# Designing an antibody against a DUF551 protein

The target is a DUF551 domain-containing protein from Atopobium, possibly one domain of it: MEWIPVSEKLPKDDAPVLITIAVNNSIMAMGVPGHIAFYDCDCGWQYTGGMSVGYPVVAWVPLPEPYEVE

The starting binder is an antibody Fv: VH: QVQLVQSGAEVRKPGASVTVSCKTSGYTFTDHYMVWVRQAPGQGLEWMGVINPEDDYTYFAQKFKGRVTLTRDTSTSTVFMELSSLRSDDTAIYYCARVREIEYGLGIAVSFDFWGQGTLVTVSS VL: DIVMTQSPLSLPVTPGEAASISCRSSQSLLYVYFPDPVDWYLQKPGQSPQLLIYLVSNRYTGVPHRFSGSGSGTEFTLKISRVEAEDVGVYYCMQSLVRVTFGQGTKVEIK

The site spans target strands carrying Leu18, Phe38, Asp40 and Gln46, the loop from Tyr47 to Ser52, and loops bearing Asp14, Pro16, His35, Ile36 and Leu63 to Pro66. Binder residues are marked VH or VL and numbered sequentially along each chain; unmarked residues belong to the target.

All structures and binding effects here are computed, and none is measured. Each variant is built on the running best and replaces it only if it ranks better.

## Variant 1

Problem: VL leucine 97 to phenylalanine and valine 98 to proline change CDR-L3. Both old residues touch Phe38, and the valine also meets Asp14. What happens?

Solution: The variant ranks better and becomes the running best. VL Phe97 reaches Pro16 and Thr48 as well as Phe38. VL Pro98 retains the valine's contacts and adds a backbone hydrogen bond with Gly49. The larger ring probably covers this patch more fully, while proline may steady the loop.

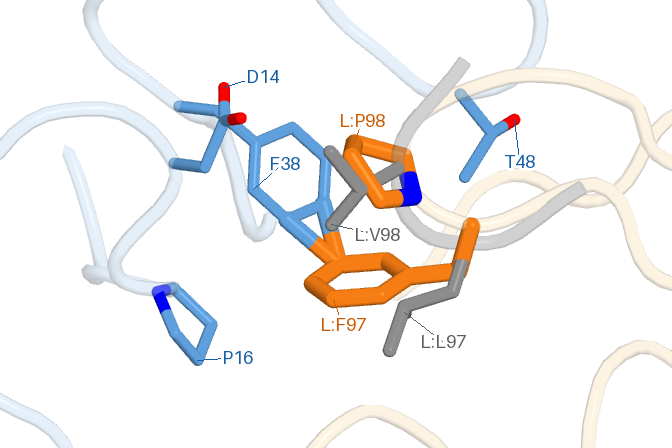
VL leucine 97 to phenylalanine and valine 98 to proline near Asp14, Pro16, Phe38 and Thr48, with old side chains gray, new ones orange and target residues blue. Throughout, dashed lines are the polar contacts of just the one model drawn; the text counts only contacts that most of the models share.

## Variant 2

Problem: VH Tyr57, in CDR-H2, lies along Gly50 to Ser52 and hydrogen-bonds to Gln46 and the Gly50 backbone. VH Val110, in CDR-H3, touches Met51. How do tyrosine 57 to lysine and valine 110 to phenylalanine fare?

Solution: The ranking is essentially unchanged, so neither swap is kept. The lysine only grazes Ser52, but the phenylalanine contacts both Thr48 and Met51, perhaps offsetting that loss.

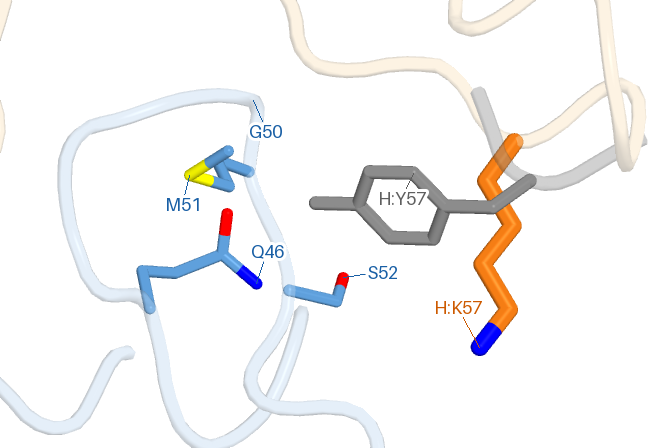
VH tyrosine 57 to lysine, with Gln46 and Gly50 to Ser52.

## Variant 3

Problem: VH tyrosine 57 to asparagine accompanies VL valine 32 to proline and phenylalanine 97 to serine. The old residues respectively contact Gln46 and Gly50 to Ser52; Pro16; and Pro16, Phe38 and Thr48. Better or worse?

Solution: It ranks worse. The asparagine hardly reaches Ser52, the proline meets Pro66 instead, and the serine retains only Phe38. Replacing two rings with small polar groups probably leaves too little surface buried.

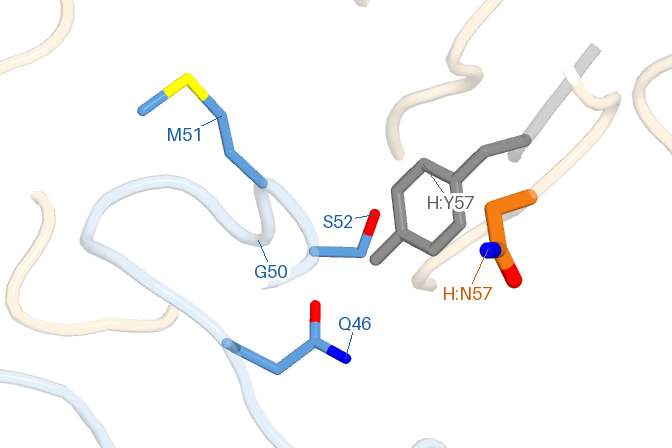
VH tyrosine 57 to asparagine, with Gln46 and Gly50 to Ser52.

## Variant 4

Problem: VH Tyr33, in CDR-H1, rests on Met51 and hydrogen-bonds to Ser52, while VH Gly107 skims His35 and Ile36. What follows from tyrosine 33 to isoleucine and glycine 107 to tyrosine?

Solution: Binding is less likely, by the model. Isoleucine still touches Met51 but has no hydroxyl for Ser52. The new tyrosine makes only glancing contacts, which apparently cannot compensate.

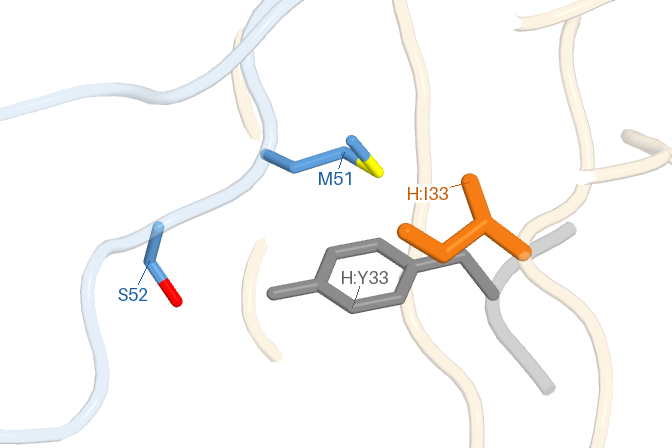
VH tyrosine 33 to isoleucine, with Met51 and Ser52.

## Variant 5

Problem: VH tyrosine 57 to asparagine, at the Gly50 loop, joins VL tyrosine 31 to asparagine and proline 98 to lysine. VL Tyr31 touches Pro16 and Pro66; VL Pro98 contacts Asp14, Phe38 and Gly49. What is predicted?

Solution: The combination is computed to be strongly unfavorable, and the model cannot place the binder reliably. Losing ring contacts in three loops at once may explain it.

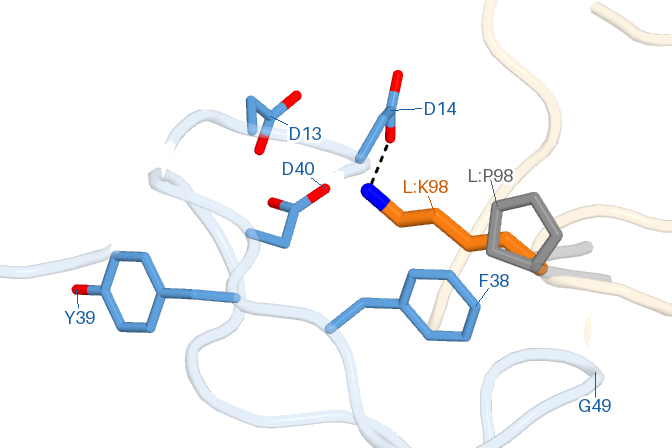
VL proline 98 to lysine, with Asp14, Phe38, Asp40 and Gly49.

## Variant 6

Problem: What about VH tyrosine 57 to glutamate with VL proline 98 to glutamate? The tyrosine lines Gly50 to Ser52, and the proline sits against Asp14 and Phe38.

Solution: This ranks far worse, with no dependable binding geometry. Negative charge near Asp14 could be repelled, but lysine at VL 98 also appears in a poor variant, so lost shape may matter more. Both variants also remove VH Tyr57.

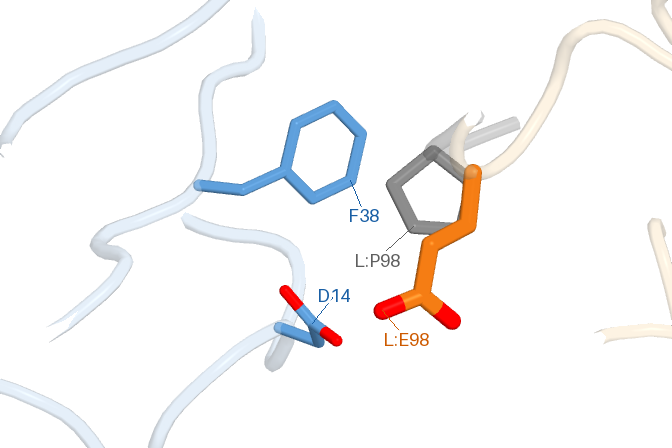
VL proline 98 to glutamate, overlaid on the earlier design's pose, with Asp14 and Phe38.

## Variant 7

Problem: VH Tyr59 covers Cys43, Gln46 and Gly50, beside VH Tyr57 on the Gly50 loop. How does the model rate tyrosine 57 to histidine with tyrosine 59 to alanine?

Solution: The pair is computed to be unfavorable. Histidine preserves the Gly50 hydrogen bond and Ser52 contact, while alanine touches only Gly50. Neither engages Gln46, a plausible cost.

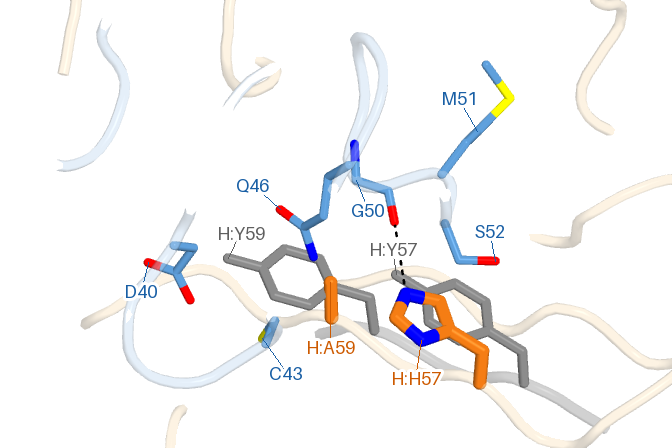
VH tyrosine 57 to histidine and tyrosine 59 to alanine, with Cys43, Gln46 and Gly50 to Ser52.

## Variant 8

Problem: VH Val110 touches Met51, and VL Arg99 forms a salt bridge with Asp14. What do valine 110 to tyrosine and arginine 99 to glycine do?

Solution: The variant is much less likely to bind, by the model, and its placement is uncertain. Since a ring at VH 110 is tolerated in variant 2, suspicion falls on the missing salt bridge, though tyrosine's hydroxyl could also interfere.

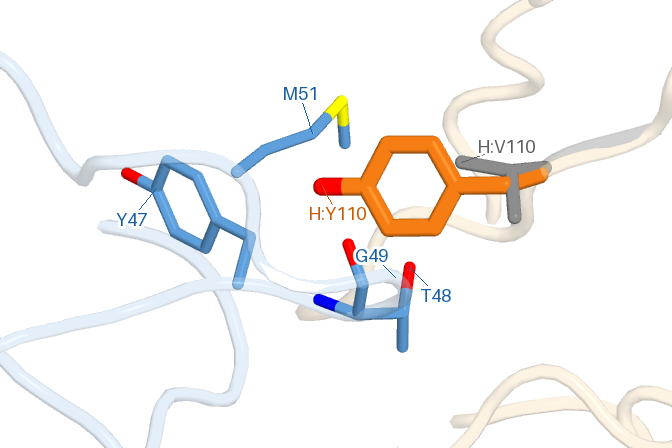
VH valine 110 to tyrosine, overlaid on the earlier design's pose, with Tyr47, Thr48, Gly49 and Met51.

## Variant 9

Problem: VH Gly105 brushes His35. VH Leu106 nestles against Leu18 and Ile36 and forms a backbone hydrogen bond with Ile36. How do glycine 105 to glutamine and leucine 106 to serine compare?

Solution: They rank worse. Glutamine gains nothing, and serine keeps the backbone bond but loses the nonpolar contacts. This hydrophobic patch seems to need a side chain to cover it.

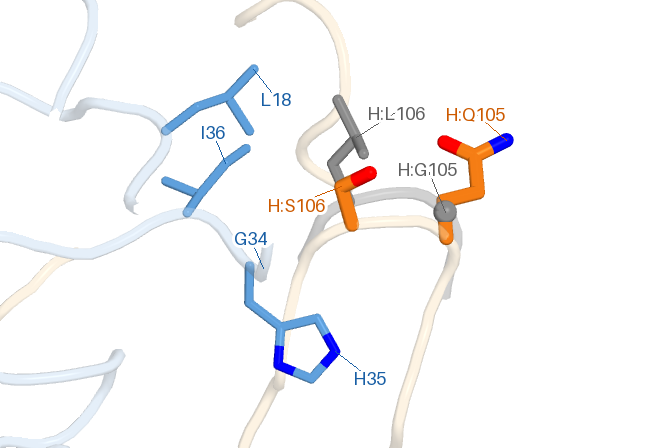
VH glycine 105 to glutamine and leucine 106 to serine, with Leu18, His35 and Ile36.

## Variant 10

Problem: VH tyrosine 57 to isoleucine and tyrosine 59 to arginine replace the rings contacting Cys43, Gln46 and Gly50 to Ser52. What results?

Solution: The ranking is far worse, and no trustworthy pose emerges. Isoleucine's side chain cannot hydrogen-bond and arginine may fit poorly, but these explanations remain guesses.

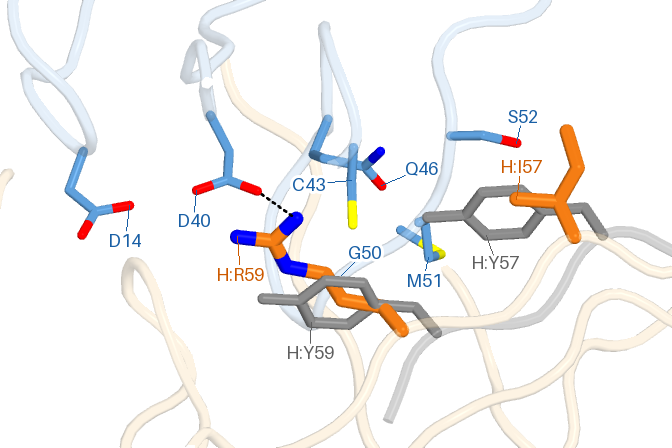
VH tyrosine 57 to isoleucine and tyrosine 59 to arginine, with Asp40, Gln46 and Gly50 to Ser52.

## Variant 11

Problem: VH Tyr33 engages Met51 and Ser52; VL Phe97 spans Pro16, Phe38 and Thr48. What comes of tyrosine 33 to aspartate with phenylalanine 97 to tryptophan?

Solution: The model finds binding less likely. Aspartate scarcely meets Met51 and loses Ser52, while tryptophan keeps Pro16 and Phe38 but misses Thr48. A short, charged group probably suits the methionine poorly.

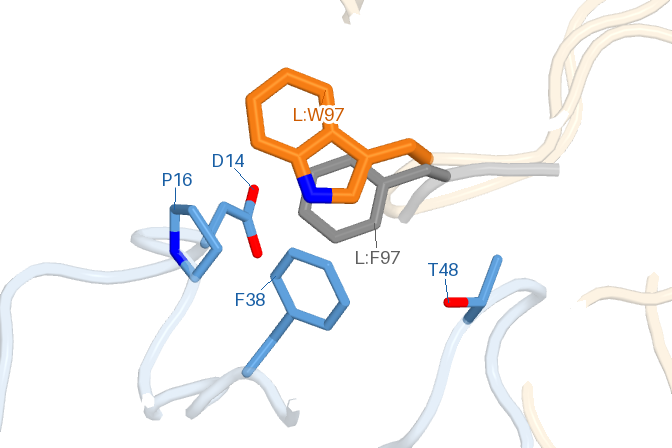
VL phenylalanine 97 to tryptophan, with Asp14, Pro16, Phe38 and Thr48.

## Variant 12

Problem: In CDR-L1, VL Tyr31 touches Pro16 and Pro66, and VL Tyr33 touches Thr48. What is the effect of tyrosine 31 to phenylalanine and tyrosine 33 to arginine?

Solution: The two designs rank about level, so the running best stays. Phenylalanine contacts Pro16 and Leu63; arginine finds no lasting partner. The hydroxyl at VL 31 and the ring at VL 33 both appear dispensable.

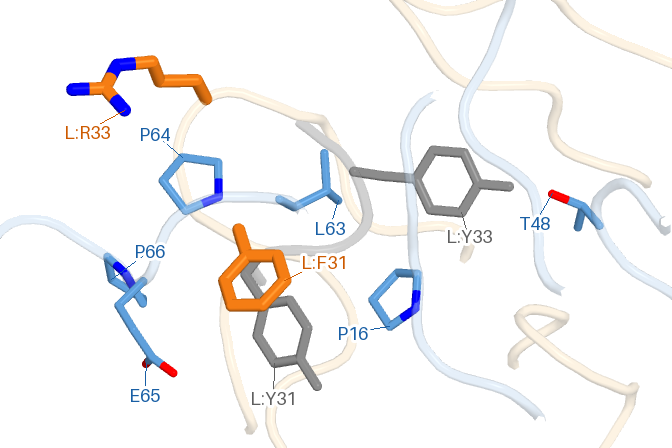
VL tyrosine 31 to phenylalanine and tyrosine 33 to arginine, with Pro16, Thr48 and Leu63 to Pro66.

## Variant 13

Problem: VH tyrosine 33 to valine and valine 50 to histidine join VL phenylalanine 97 to methionine. The old residues respectively contact Met51 and Ser52; Gly50; and Pro16, Phe38 and Thr48. Where does this rank?

Solution: It ranks worse, without a reliable pose. Losing two aromatic contacts could be responsible, as could crowding by the histidine.

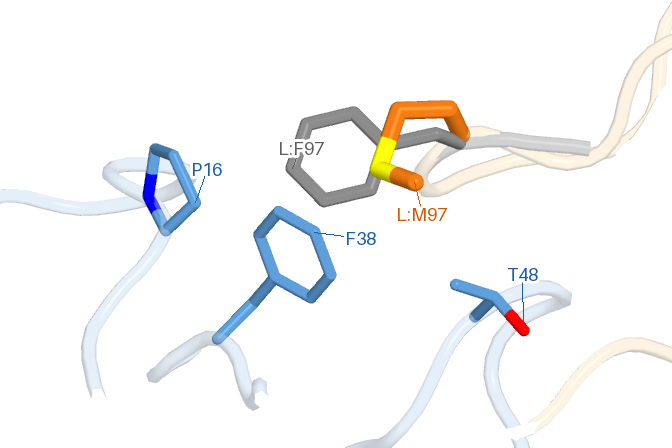
VL phenylalanine 97 to methionine, with Pro16, Phe38 and Thr48.

## Variant 14

Problem: VH isoleucine 108 to alanine accompanies VL tyrosine 31 to isoleucine, valine 32 to glutamine and phenylalanine 97 to methionine. VH Ile108 touches His35 and Tyr47, and all three VL residues touch Pro16. What happens?

Solution: The set is computed to be unfavorable. Alanine keeps only a backbone hydrogen bond to Thr48. The new isoleucine meets Pro16 and Ile36, glutamine merely skims the surface, and methionine loses the phenylalanine's Thr48 contact. Thinner nonpolar packing is a likely cause.

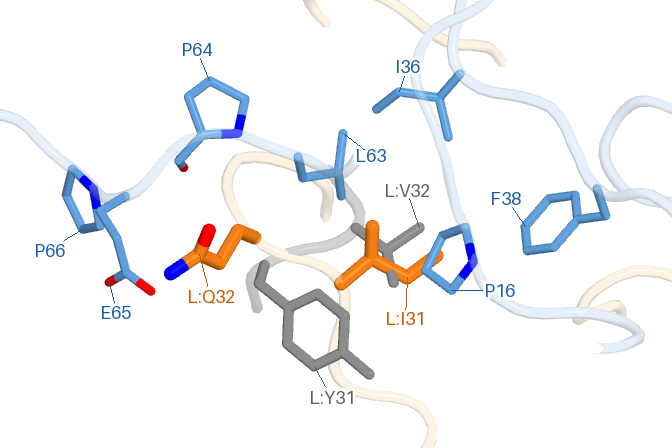
VL tyrosine 31 to isoleucine and valine 32 to glutamine, with Pro16, Ile36 and Leu63 to Pro66.

## Variant 15

Problem: VH tyrosine 59 to asparagine and glutamate 103 to tyrosine join VL tyrosine 33 to phenylalanine and aspartate 36 to glutamate. The old residues respectively cover Cys43, Gln46 and Gly50; graze His35; touch Thr48; and lack a steady contact. What is the outcome?

Solution: Binding is more likely, by the model, and this becomes the running best. VH Asn59 hydrogen-bonds to Gln46 and the Gly50 backbone, while VH Tyr57 gives up its Gln46 bond. VH Tyr103 lies against His35, VL Phe33 meets Pro64, and VL Glu36 has no steady partner. The amide's polar fit and the new ring contacts may all contribute.

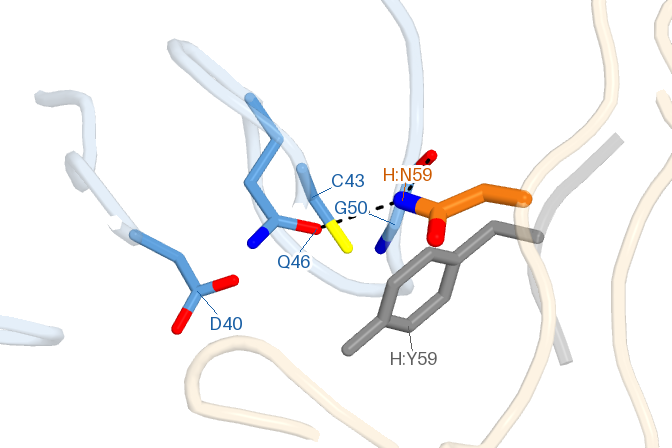
VH tyrosine 59 to asparagine, with Asp40, Cys43, Gln46 and Gly50.

## Variant 16

Problem: VH threonine 58 to lysine, VH tyrosine 104 to glutamate and VL proline 37 to valine alter residues without steady target contacts. Does the ranking move?

Solution: It ranks better, and the swaps enter the running best. The new residues also lack steady contacts, so direct interactions do not explain the gain. VL Phe97 regains Pro16 and Thr48, possibly through a shift in the loops.

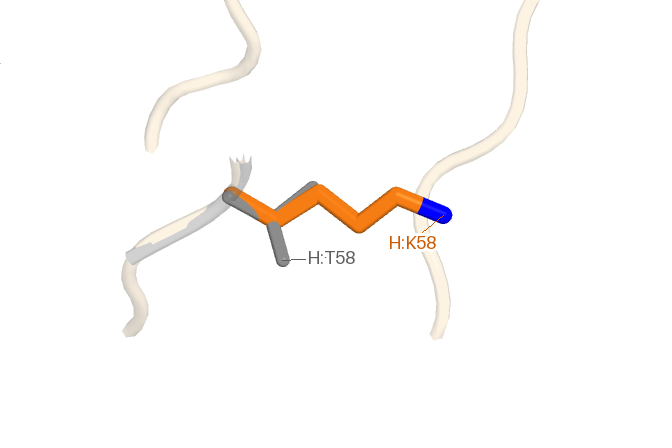
VH threonine 58 to lysine, with no target residue near enough to draw.

## Variant 17

Problem: VH tyrosine 103 to glutamate, glycine 107 to alanine and isoleucine 108 to tyrosine all face His35. The glycine also skims Ile36, and the isoleucine reaches Tyr47, Thr48 and Met51. How do they fare?

Solution: The variant ranks worse. Glutamate hydrogen-bonds to His35 and alanine adds little. The new tyrosine loses Met51, and VL Ser96 loses its backbone bond with Gly49, suggesting a disturbed fit around that target loop.

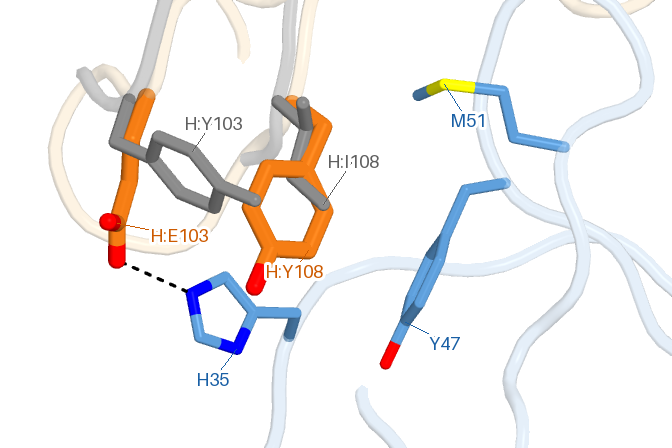
VH tyrosine 103 to glutamate and isoleucine 108 to tyrosine, with His35, Tyr47 and Met51.

## Variant 18

Problem: VH Glu101 touches Met51, VH Gly107 skims His35 and Ile36, and VH Ile108 contacts His35, Tyr47, Thr48 and Met51. What follows from glutamate 101 to methionine, glycine 107 to alanine and isoleucine 108 to threonine?

Solution: These swaps are computed to be strongly unfavorable. Methionine keeps the Met51 contact, and alanine only brushes His35. Threonine adds a hydrogen bond to Thr48 but loses Tyr47 and Met51. The lost nonpolar contact may outweigh that bond, though alanine could also strain the loop.

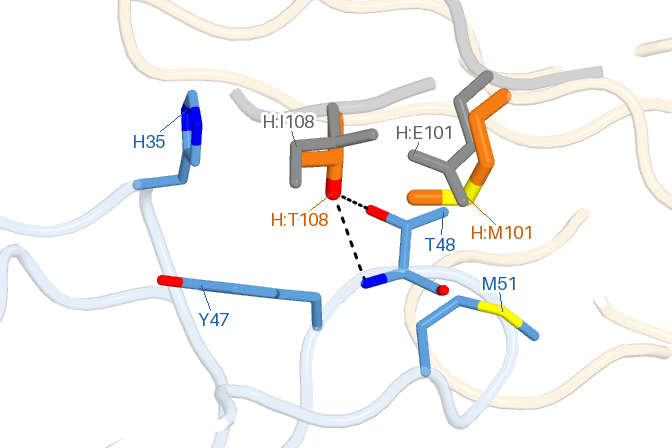
VH glutamate 101 to methionine and isoleucine 108 to threonine, with His35, Tyr47, Thr48 and Met51.

## What the target wants

The best design overall is variant 16, which also carries the swaps of variants 1 and 15: VH: QVQLVQSGAEVRKPGASVTVSCKTSGYTFTDHYMVWVRQAPGQGLEWMGVINPEDDYKNFAQKFKGRVTLTRDTSTSTVFMELSSLRSDDTAIYYCARVREIYEGLGIAVSFDFWGQGTLVTVSS VL: DIVMTQSPLSLPVTPGEAASISCRSSQSLLYVFFPEVVDWYLQKPGQSPQLLIYLVSNRYTGVPHRFSGSGSGTEFTLKISRVEAEDVGVYYCMQSFPRVTFGQGTKVEIK

It ranks far better than the start, and its predicted interface is moderately confident.

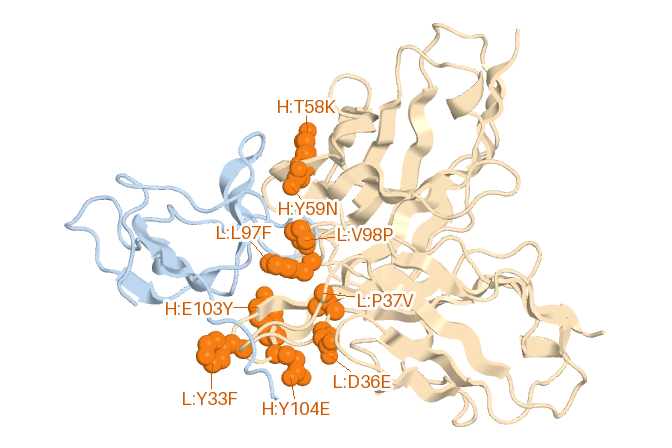
The final complex, with the target pale blue, the binder pale orange and changed side chains as orange spheres.

Because every variant combines swaps, preferences at single positions are inferences. Around Gln46 to Ser52, the predictions favor groups that both pack and hydrogen-bond: tyrosines at VH 33 and 57, and asparagine at VH 59. They favor hydrophobic VH Leu106 against Leu18 and Ile36, and VH Ile108 among His35, Tyr47 and Met51. On the light chain, they favor a ring at VL 31 against Pro16, Phe97 and Pro98 against Phe38, and a positive Arg99 beside Asp14 and Asp40.

The predictions argue against shrinking these hydrophobic contacts, replacing VH Tyr33 or Gly107, putting a charge at VL 98, or removing VL Arg99. Extra bulk at VL 97 or VH 108 shows no benefit, and a new hydrogen bond does not seem to repay lost packing at VH 108.